# Editing an antibody Fv against a TerB family tellurite resistance protein

The target is a TerB family tellurite resistance protein from Oscillatoriales.

Target sequence: MLWSEQNKPNVTINQMVNRVITSGKLSRREHLQLTSAILCGKNITDEEQHQINQIFDFLQIRKIKLVDDNYYS

Starting Fv, numbered sequentially along each chain: VH: EVQLVQSGAEVKKPGSSVKVSCKASGGTAGYYFYSWVRQAPGQGLEWMGGIFNVGGLTNYAQKFQGRVTITADESTSTAYMELSSLRSEDTAVYYCARDDVEGGQFGAASWGQGTLVTVSS VL: NFMLTQPHSVSESPGKTVTISCTRSSGSITDFNVYWYQQRPGSAPTTVIYRDSNRPSGVPDRFSGSIDSSSNSASLTISGLKTEDEADYYCQSLDSSILNFVFGGGTKLTVL

Backbone model:
């Protein structure tokens, strides 16, 4: 749904980024959340932008893999 | 300075498919979002869908779900849009646009020159 | 799903100021970024405003963007009109639920 309409997620961008770096995996839903945060932009700090960019850099060099949402795994 | 160079004009018959390419000339590695936008003669701009160049995640406008396929080839810095089951109303100029997701200035897109696709019998 | 409504055409004399409106049909205009594009005849569009009010490098400061929450609309204002400003202008915003971008219907600006 809308990033702003969710009244901010229970998990901060910092917490999500740290979890993704540790696991090495980013789900499609998480990717959409991070790209929506950039696109809506109005609530994103410079620090949060930097953290999101680290995830995208890691995707580019394959330190993080994009994985499907595992509804049934 | 990046330039987006699109494939040339095409004439197609109803019921066929067309695939348009969009190559980033002088391309650099990065995290980009490519959009495809069309414009029928005398009409406005219509967003069709887009793709993130890394990981191949796509988003399509509901109107084109099931008929459009957007892909990207990271090794050649090229995005593709394929539209199937062509009809005369699909006659339009098809544009690609690219945004640097990491730049923090999303929306200051570079645009390709456009590709005219004519659908006629 | 939402629509962006623009006037079909506007005209104004060189040196004057014109404002082009872009009204969002559902959801709040203040919740989503608005983009503005200029398209001269026979040419590809170019971005003149992004993220509501920012100008890309090379776009003159006589182009400005604004948001009015009370009318649920965005506006592109062009002051000091020049004949080269004659073009079609499109607003764009997104449906944040699916990263779906929607264009307004476009406004033909004539500089007389």
């Amino acid at each position: 749904m809308l990033w702003s309409e969710q009244n901010k997620p229970n998990v901060t961008i910092n917490q999500m980024v740290n979890r993704v770096i540790t696991s090495g995996k980013l789900s499609r839903r998480e990717h959409l959340q991070l790209t929506s945060a950039i696109l809506c932009g109005k609530n994103i700090t410079d620090e949060e932008q930097h953290q999101i960019n680290q995830i995208f850099d890691f995707l580019q060099i394959r330190k993080i893999k994009l994985v499907d949402d595992n509804y049934y795994s | 300075e990046v330039q987006l160079v699109q494939s040339g004009a095409e004439v197609k018959k109803p019921g066929s498919s067309v695939k348009v390419s969009c190559k980033a000339s002088g391309g650099t590695a990065g995290y980009y979002f490519y959009s495809w936008v069309r414009q029928a003669p005398g009409q406005g701009l219509e967003w069709m869908g887009g793709i993130f160049n890394v990981g191949g995640l796509t988003n399509y406008a509901q109107k084109f779900q099931g008929r459009v396929t957007i892909t990207a080839d990271e090794s050649t810095s090229t995005a593709y849009m394929e539209l199937s089951s062509l009809r005369s109303e699909d006659t339009a100029v098809y544009y690609c646009a690219r945004d640097d997701v990491e730049g923090g200035q999303f929306g200051a897109a570079s645009w390709g020159q456009g590709t005219l696709v004519t659908v006629s019998s | 799903n939402f629509m962006l409504t623009q006037p079909h055409s506007v005209s104004e004399s060189p040196g004057k100021t014109v404002t082009i409106s872009c009204t969002r049909s559902s959801g709040s205009i203040t919740d989503f970024n608005v983009y503005w594009y200029q398209q001269r005849p026979g040419s590809a569009p170019t971005t003149v405003i992004y993220r509501d009010s920012n100008r890309p490098s090379g776009v003159p400061d006589r182009f400005s963007g604004s948001i009015d929450s009370s009318s649920n609309s965005a506006s592109l204002t062009i002051s000091g009109l020049k004949t080269e400003d004659e073009a079609d202008y499109y607003c764009q915003s997104l449906d944040s639920s699916i990263l779906n971008f929607v264009f307004g219907g476009g406004t033909k600006l004539t500089v007389l």

All structures and binding effects here are computed predictions that no experiment has checked.

## Heavy-chain Phe52Leu

Phe52Leu, in CDR-H2, is expected to help binding. The phenylalanine rests against target Thr35, while leucine keeps that contact and also reaches target His31 and Phe56. Heavy-chain Tyr31 gains contact with target Asp57, and light-chain Leu99 with target Ser36. A smaller, branched hydrophobic side chain may fit this helical surface better than a flat ring. This candidate becomes the parent for further edits.

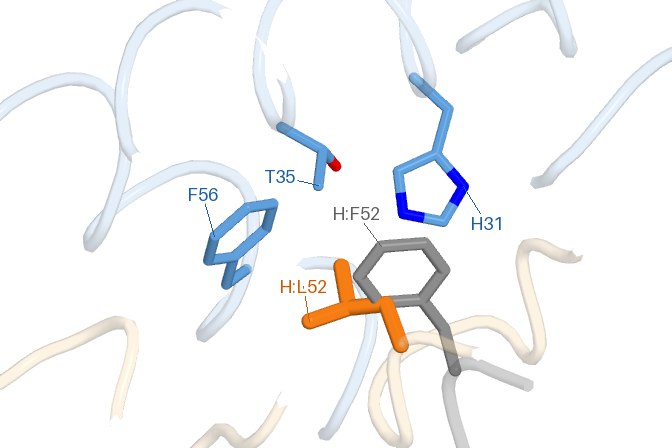
Heavy-chain Phe52Leu, with the old side chain in gray, the new one in orange, and target His31, Thr35 and Phe56 in blue. The close-ups each come from a single predicted structure, whose polar contacts are dashed; the text follows the consensus of the predictions, so the two can differ.

## Heavy-chain Thr58Ser

In the same loop, Thr58Ser is expected to hurt. The threonine's backbone hydrogen-bonds to target Arg28, whereas serine makes no lasting contact. Heavy-chain Tyr31 also trades its hydrogen bond with target Asp57 for one with target His31. Since the Arg28 bond comes from the backbone, threonine's branched side chain may act indirectly by shaping the loop. The parent keeps Thr58.

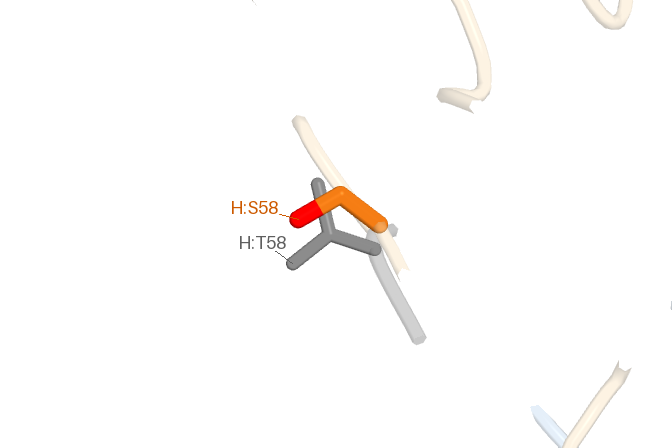
Heavy-chain Thr58Ser, with no target residue near enough to be drawn.

## Light-chain Asn33Asp

The CDR-L1 edit Asn33Asp is expected to hurt binding. Asparagine hydrogen-bonds to the backbone of target Leu39 and Cys40. Aspartate loses those bonds and lies against target Lys42 instead. The side chains are similar in shape, but only the amide can donate a hydrogen bond to a backbone carbonyl, which probably explains the preference. Asn33 stays.

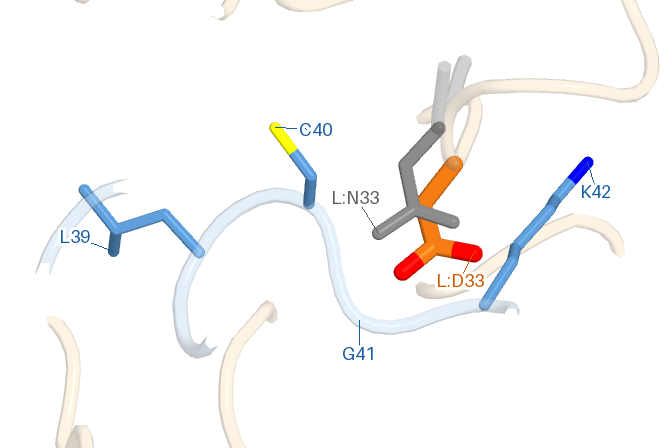
Light-chain Asn33Asp beside target Leu39, Cys40, Gly41 and Lys42.

## Light-chain Phe32His

Phe32His, also in CDR-L1, is expected to make little difference. Histidine keeps the backbone hydrogen bond to target Lys42 but gives up phenylalanine's contact with target Ser4, and light-chain Ile29 loses its own backbone bond to that lysine. Neither lost interaction appears to contribute much. The parent is unchanged.

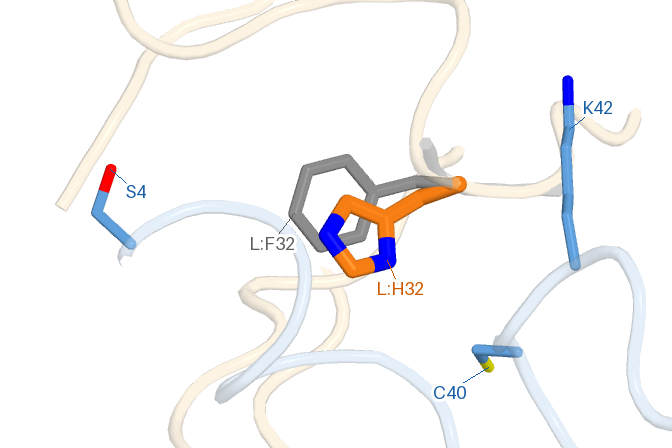
Light-chain Phe32His with target Ser4, Cys40 and Lys42.

## Heavy-chain Leu57Gln

Leu57Gln is expected to hurt. This CDR-H2 leucine spans target Arg28, His31, Leu32 and Thr35 along one face of a helix, while glutamine reaches only His31 and Leu32. The neighboring backbone bond from heavy-chain Thr58 to target Arg28 also disappears. A polar amide seems less suited to covering the nonpolar parts of these side chains, and the leucine is retained.

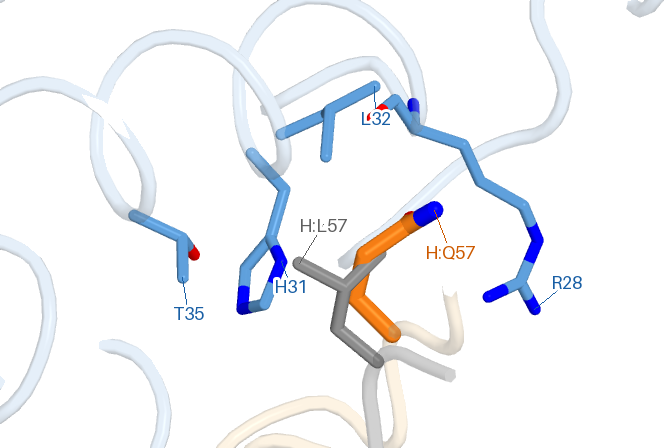
Heavy-chain Leu57Gln alongside target Arg28, His31, Leu32 and Thr35.

## Heavy-chain Tyr31Arg + light-chain Ile98Thr

Together, heavy-chain Tyr31Arg + light-chain Ile98Thr are expected to hurt badly. In CDR-H1, tyrosine lies against target Phe56 and Asp57 and hydrogen-bonds to the aspartate's backbone and side chain. Arginine still meets Phe56 but replaces those bonds with a salt bridge. In CDR-L3, isoleucine only grazes target Leu32, and threonine has no consistent partner.

The new charge pair may be a poor exchange for the tyrosine's fit, although the cost cannot be assigned to either edit alone. Neither is kept.

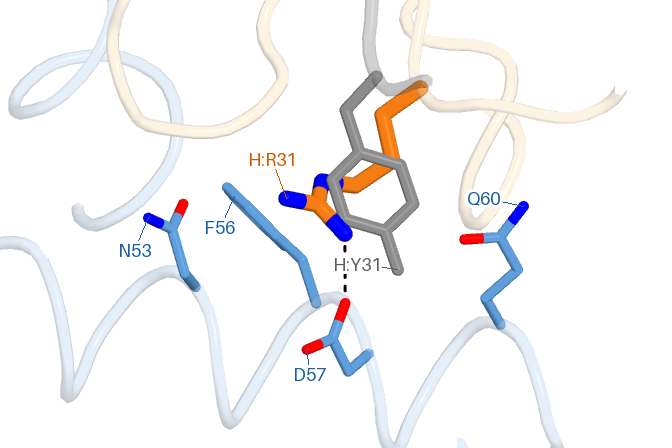
Heavy-chain Tyr31Arg with target Asn53, Phe56, Asp57 and Gln60.

## Light-chain Thr30Asn + Ser97Ile

Thr30Asn + Ser97Ile is expected to leave binding about the same. CDR-L1 position 30 loses its backbone hydrogen bond to target Lys42. CDR-L3 position 97, which only brushes target Leu32 as serine, meets target Trp3 and Ser4 as isoleucine. The loss and gain may cancel, or both may be minor. The parent stays as it is.

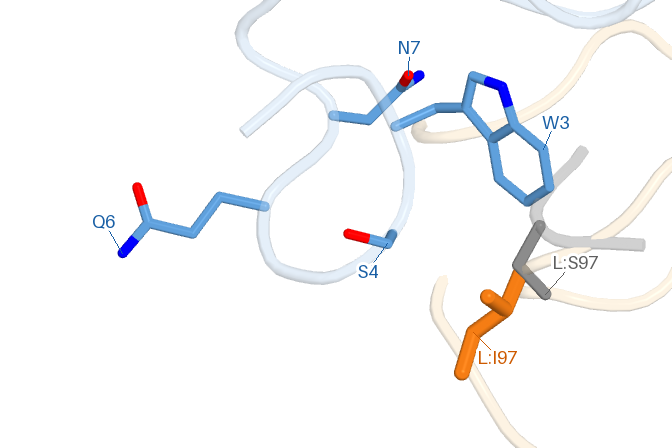
Light-chain Ser97Ile near target Trp3, Ser4, Gln6 and Asn7.

## Heavy-chain Val101Tyr

In CDR-H3, Val101Tyr is expected to help greatly. Valine touches target Ile38 and Leu39. Tyrosine gives up Leu39 but keeps Ile38 and extends to target Asn53, which it both leans on and hydrogen-bonds to. CDR-H1 gains as well: heavy-chain Tyr31 bonds to the backbone of target Asn53, and the heavy-chain Gly30 backbone bonds to target Gln60.

A long ring with a polar tip seems well suited to bridging a hydrophobic patch and a nearby amide. This candidate is the new parent.

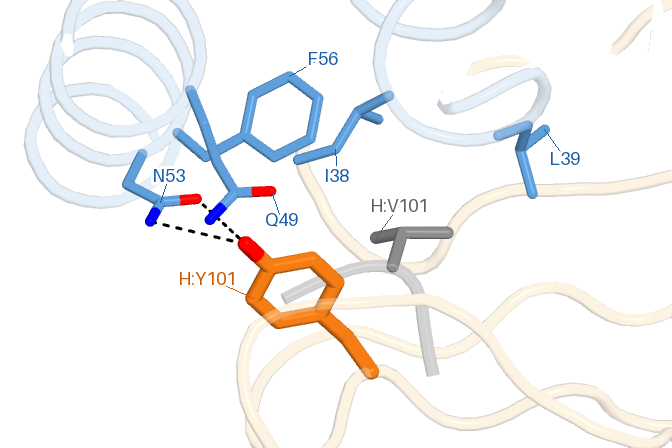
Heavy-chain Val101Tyr among target Ile38, Leu39, Gln49, Asn53 and Phe56.

## Heavy-chain Tyr31Lys + Phe106Trp

Tyr31Lys + Phe106Trp is expected to hurt severely. Lysine keeps contact with target Phe56 and forms a salt bridge with target Asp57, but loses the tyrosine's packing and hydrogen bond at target Asn53. In CDR-H3, tryptophan retains target Leu39 and, despite its greater size, loses target Ile38. Either edit could account for the drop, and both are discarded.

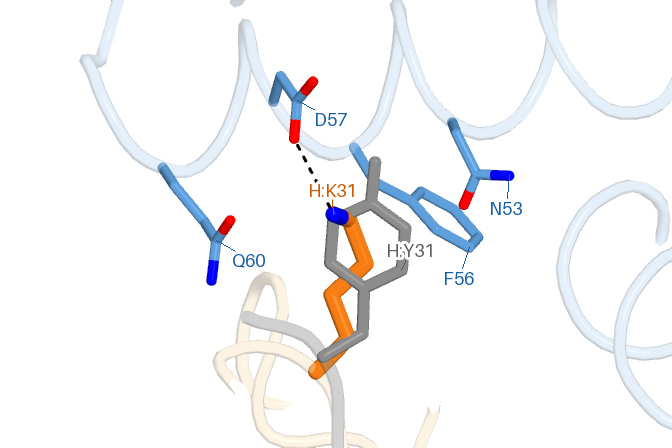
Heavy-chain Tyr31Lys beside target Asn53, Phe56, Asp57 and Gln60.

## Light-chain Asp31Glu + Phe32Ser

The CDR-L1 pair Asp31Glu + Phe32Ser is expected to help. Either acid at position 31 only skims target Cys40, Lys42 and Asn43. Serine at position 32 gives up phenylalanine's packing against Cys40 and its backbone bond to Lys42. The gains appear in CDR-L3, where light-chain Leu94 now meets target Leu39 and light-chain Ser96 meets target Cys40.

Removing the ring may let that loop settle closer, but this candidate does not separate the two edits. Both pass into the parent.

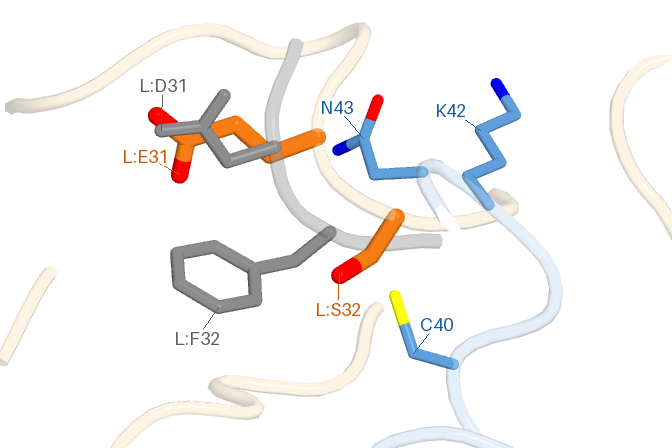
Light-chain Asp31Glu + Phe32Ser with target Cys40, Lys42 and Asn43.

## Heavy-chain Tyr31Arg + Leu52Phe

Tyr31Arg + Leu52Phe is expected to hurt. Arginine forms a salt bridge with target Asp57 and a hydrogen bond to target Asn53, but lacks tyrosine's bond to the Asn53 backbone and its contact with target Gln60. Phenylalanine touches target Thr35 and Phe56, just as leucine does. Since Leu52Phe reverses an earlier favorable edit, arginine may not bear the whole cost. The parent keeps Tyr31 and Leu52.

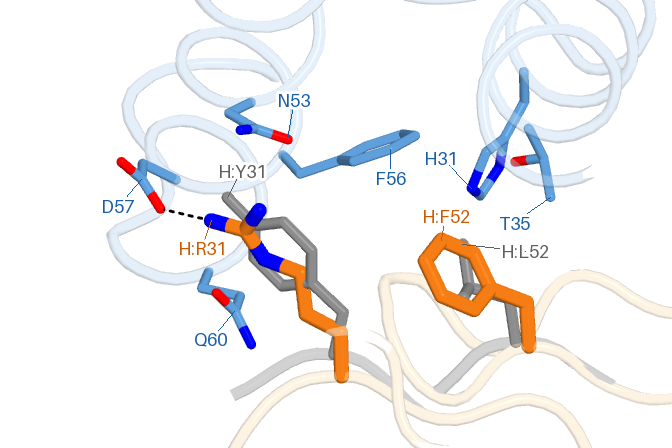
Heavy-chain Tyr31Arg + Leu52Phe with target His31, Thr35, Asn53, Phe56, Asp57 and Gln60.

## Heavy-chain Val54Leu + Leu57Tyr

Enlarging two CDR-H2 residues through Val54Leu + Leu57Tyr is expected to hurt a great deal. Valine nestles against target Phe56, Leu59 and Gln60, with its backbone bonded to target His31, whereas leucine only brushes His31 and Leu59. At position 57, tyrosine loses target His31 and Thr35.

The binder shifts on the target, and heavy-chain Tyr31 loses its hydrogen bonds to target Asn53 and Asp57. This suggests too little room for the combined bulk. Neither edit is carried forward.

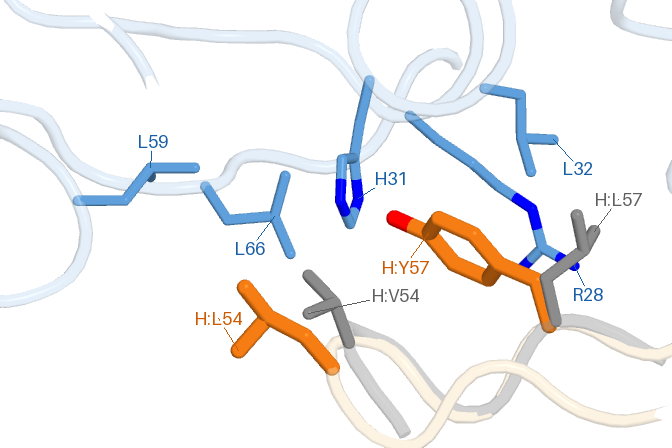
Heavy-chain Val54Leu + Leu57Tyr, with the old binder superimposed on the new pose, near target Arg28, His31, Leu32, Leu59 and Leu66.

## Light-chain Ser96Leu

In CDR-L3, Ser96Leu is expected to hurt. Serine sits against target Cys40 and makes a backbone hydrogen bond to target Ser36. Leucine touches target Ser36 and Gly41 but loses both original interactions. A small side chain probably lets the backbone approach closely enough to bond, and the parent retains it.

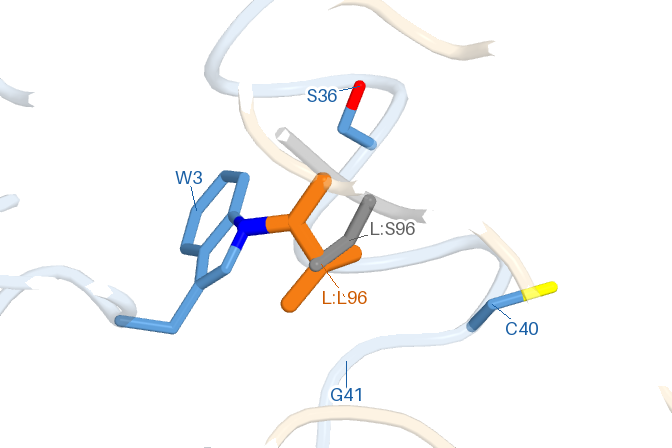
Light-chain Ser96Leu near target Trp3, Ser36, Cys40 and Gly41.

## Heavy-chain Gly30Tyr + Gly55Val

Gly30Tyr + Gly55Val is expected to hurt sharply. In CDR-H1, tyrosine rests on target Gln60 but loses glycine's backbone hydrogen bond to it. Heavy-chain Tyr31 and Val54 also lose contact with that glutamine. CDR-H2 position 55 has only glancing contact before and after. Glycine allows close approaches and backbone angles that other residues disfavor, which could matter at either site. Both glycines stay.

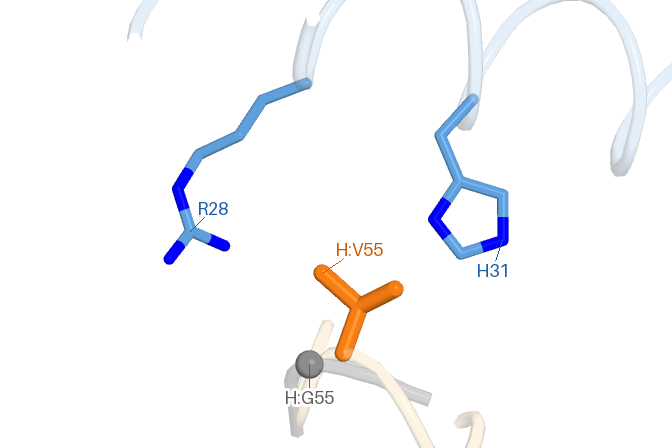
Heavy-chain Gly55Val, with the old binder superimposed on the new pose, beside target Arg28 and His31.

## Heavy-chain Tyr101Thr

The edit Tyr101Thr is expected to hurt greatly. Threonine holds no stable contact with the target, forfeiting tyrosine's interactions with target Ile38 and Asn53. The hydrogen bonds from heavy-chain Gly30 to target Gln60 and from heavy-chain Tyr31 to target Asn53 vanish too. These bonds appear with Tyr101 and leave with it, suggesting that it helps seat CDR-H1. The edit is dropped.

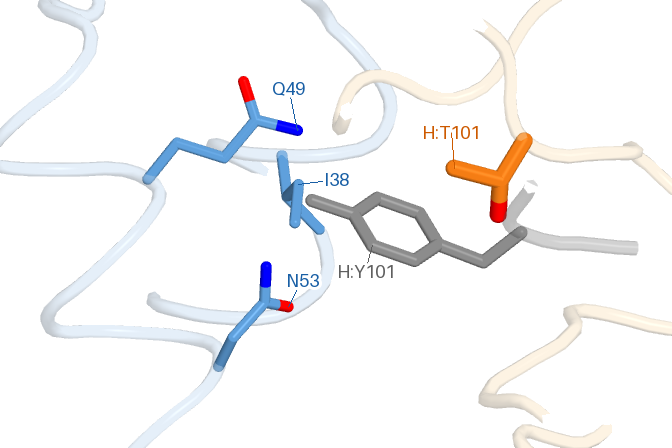
Heavy-chain Tyr101Thr with target Ile38, Gln49 and Asn53.

## Light-chain Thr30Gly + Glu31Asp

Little change is expected from Thr30Gly + Glu31Asp. Before and after, position 30 only grazes target Lys42, and position 31 stays at the fringe of target Cys40, Lys42 and Asn43. The tolerated return to aspartate hints that Phe32Ser matters more in the earlier light-chain pair, though Thr30Gly clouds that comparison. The parent is retained.

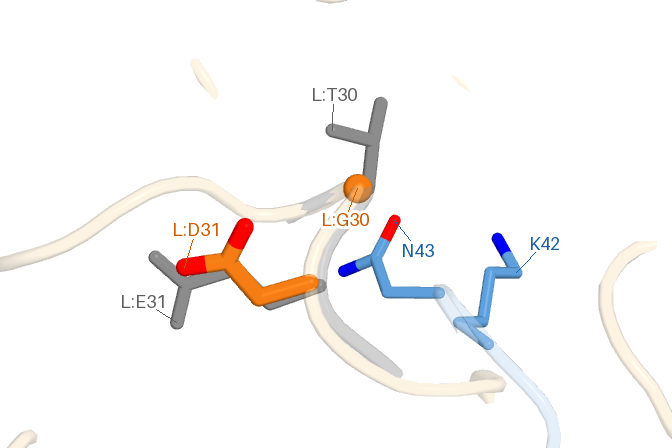
Light-chain Thr30Gly + Glu31Asp near target Lys42 and Asn43.

## Heavy-chain Tyr101Ser

Tyr101Ser is expected to hurt. Serine loses the contacts with target Ile38 and Asn53 and finds no lasting replacement. As with threonine, a hydroxyl seems insufficient without the ring that carries it across the gap. The contacts at this position do not explain why serine's penalty is milder. The parent keeps Tyr101.

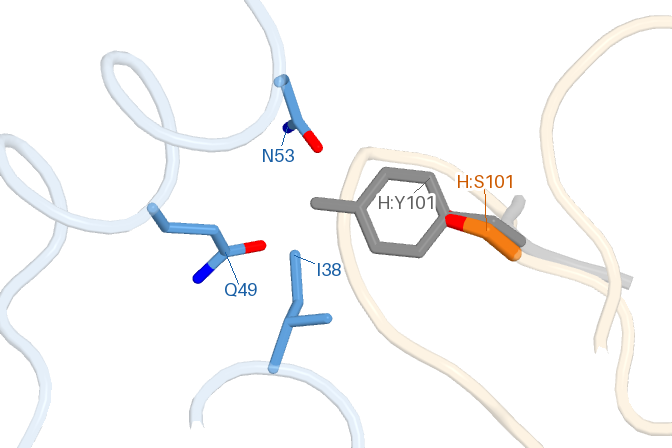
Heavy-chain Tyr101Ser with target Ile38, Gln49 and Asn53.

## Heavy-chain Phe52Leu + Val101Tyr with light-chain Asp31Glu + Phe32Ser

The best candidate overall carries heavy-chain Phe52Leu + Val101Tyr and light-chain Asp31Glu + Phe32Ser. Together these edits are expected to help binding greatly relative to the start, and the interface is modeled with confidence.

Final sequence: VH: EVQLVQSGAEVKKPGSSVKVSCKASGGTAGYYFYSWVRQAPGQGLEWMGGILNVGGLTNYAQKFQGRVTITADESTSTAYMELSSLRSEDTAVYYCARDDYEGGQFGAASWGQGTLVTVSS VL: NFMLTQPHSVSESPGKTVTISCTRSSGSITESNVYWYQQRPGSAPTTVIYRDSNRPSGVPDRFSGSIDSSSNSASLTISGLKTEDEADYYCQSLDSSILNFVFGGGTKLTVL

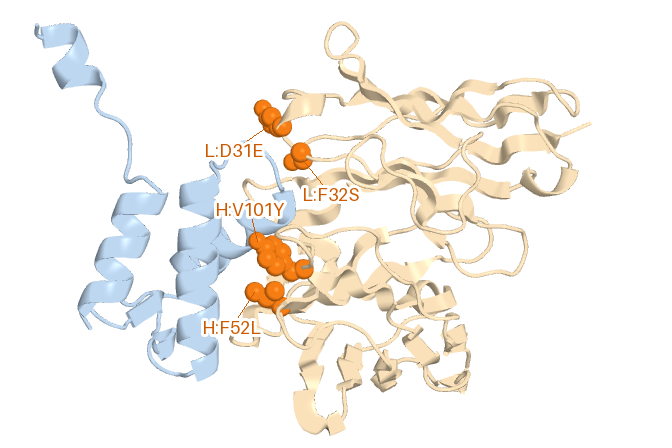
The whole final complex, with the target in pale blue, the binder in pale orange, and side chains that differ from the start as orange spheres.

The predictions favor a binder that covers the target's helices with closely fitting hydrophobic and aromatic side chains, supported by hydrogen bonds. The clearest preference is tyrosine at heavy-chain 101, linking target Ile38 and Asn53. Heavy-chain Tyr31 continues that surface across target Asn53, Phe56, Asp57 and Gln60. CDR-H2 does best with moderate aliphatic side chains: heavy-chain Leu52 at target Thr35 and Phe56, heavy-chain Val54 around target Leu59, and heavy-chain Leu57 along the target helix from Arg28 to Thr35. Beside them, heavy-chain Thr58 is preferred to serine.

Target Leu39 is surrounded by hydrophobic residues, including heavy-chain Phe106 and light-chain Leu94, Leu99 and Phe101. Near the adjoining target loop, the models favor an amide at light-chain 33 and a small residue at light-chain 96 and perhaps 32, while light-chain Asp52 pairs with target Lys42. Light-chain positions 30, 31 and 97 appear more tolerant.

The predictions argue against shortening heavy-chain Tyr101, putting glutamine at heavy-chain 57, or turning light-chain Asn33 into an acid. On the evidence of paired edits, they also disfavor adding bulk to CDR-H2, replacing heavy-chain Gly30 and Gly55 together, and exchanging heavy-chain Tyr31 for a basic residue, even when a salt bridge results.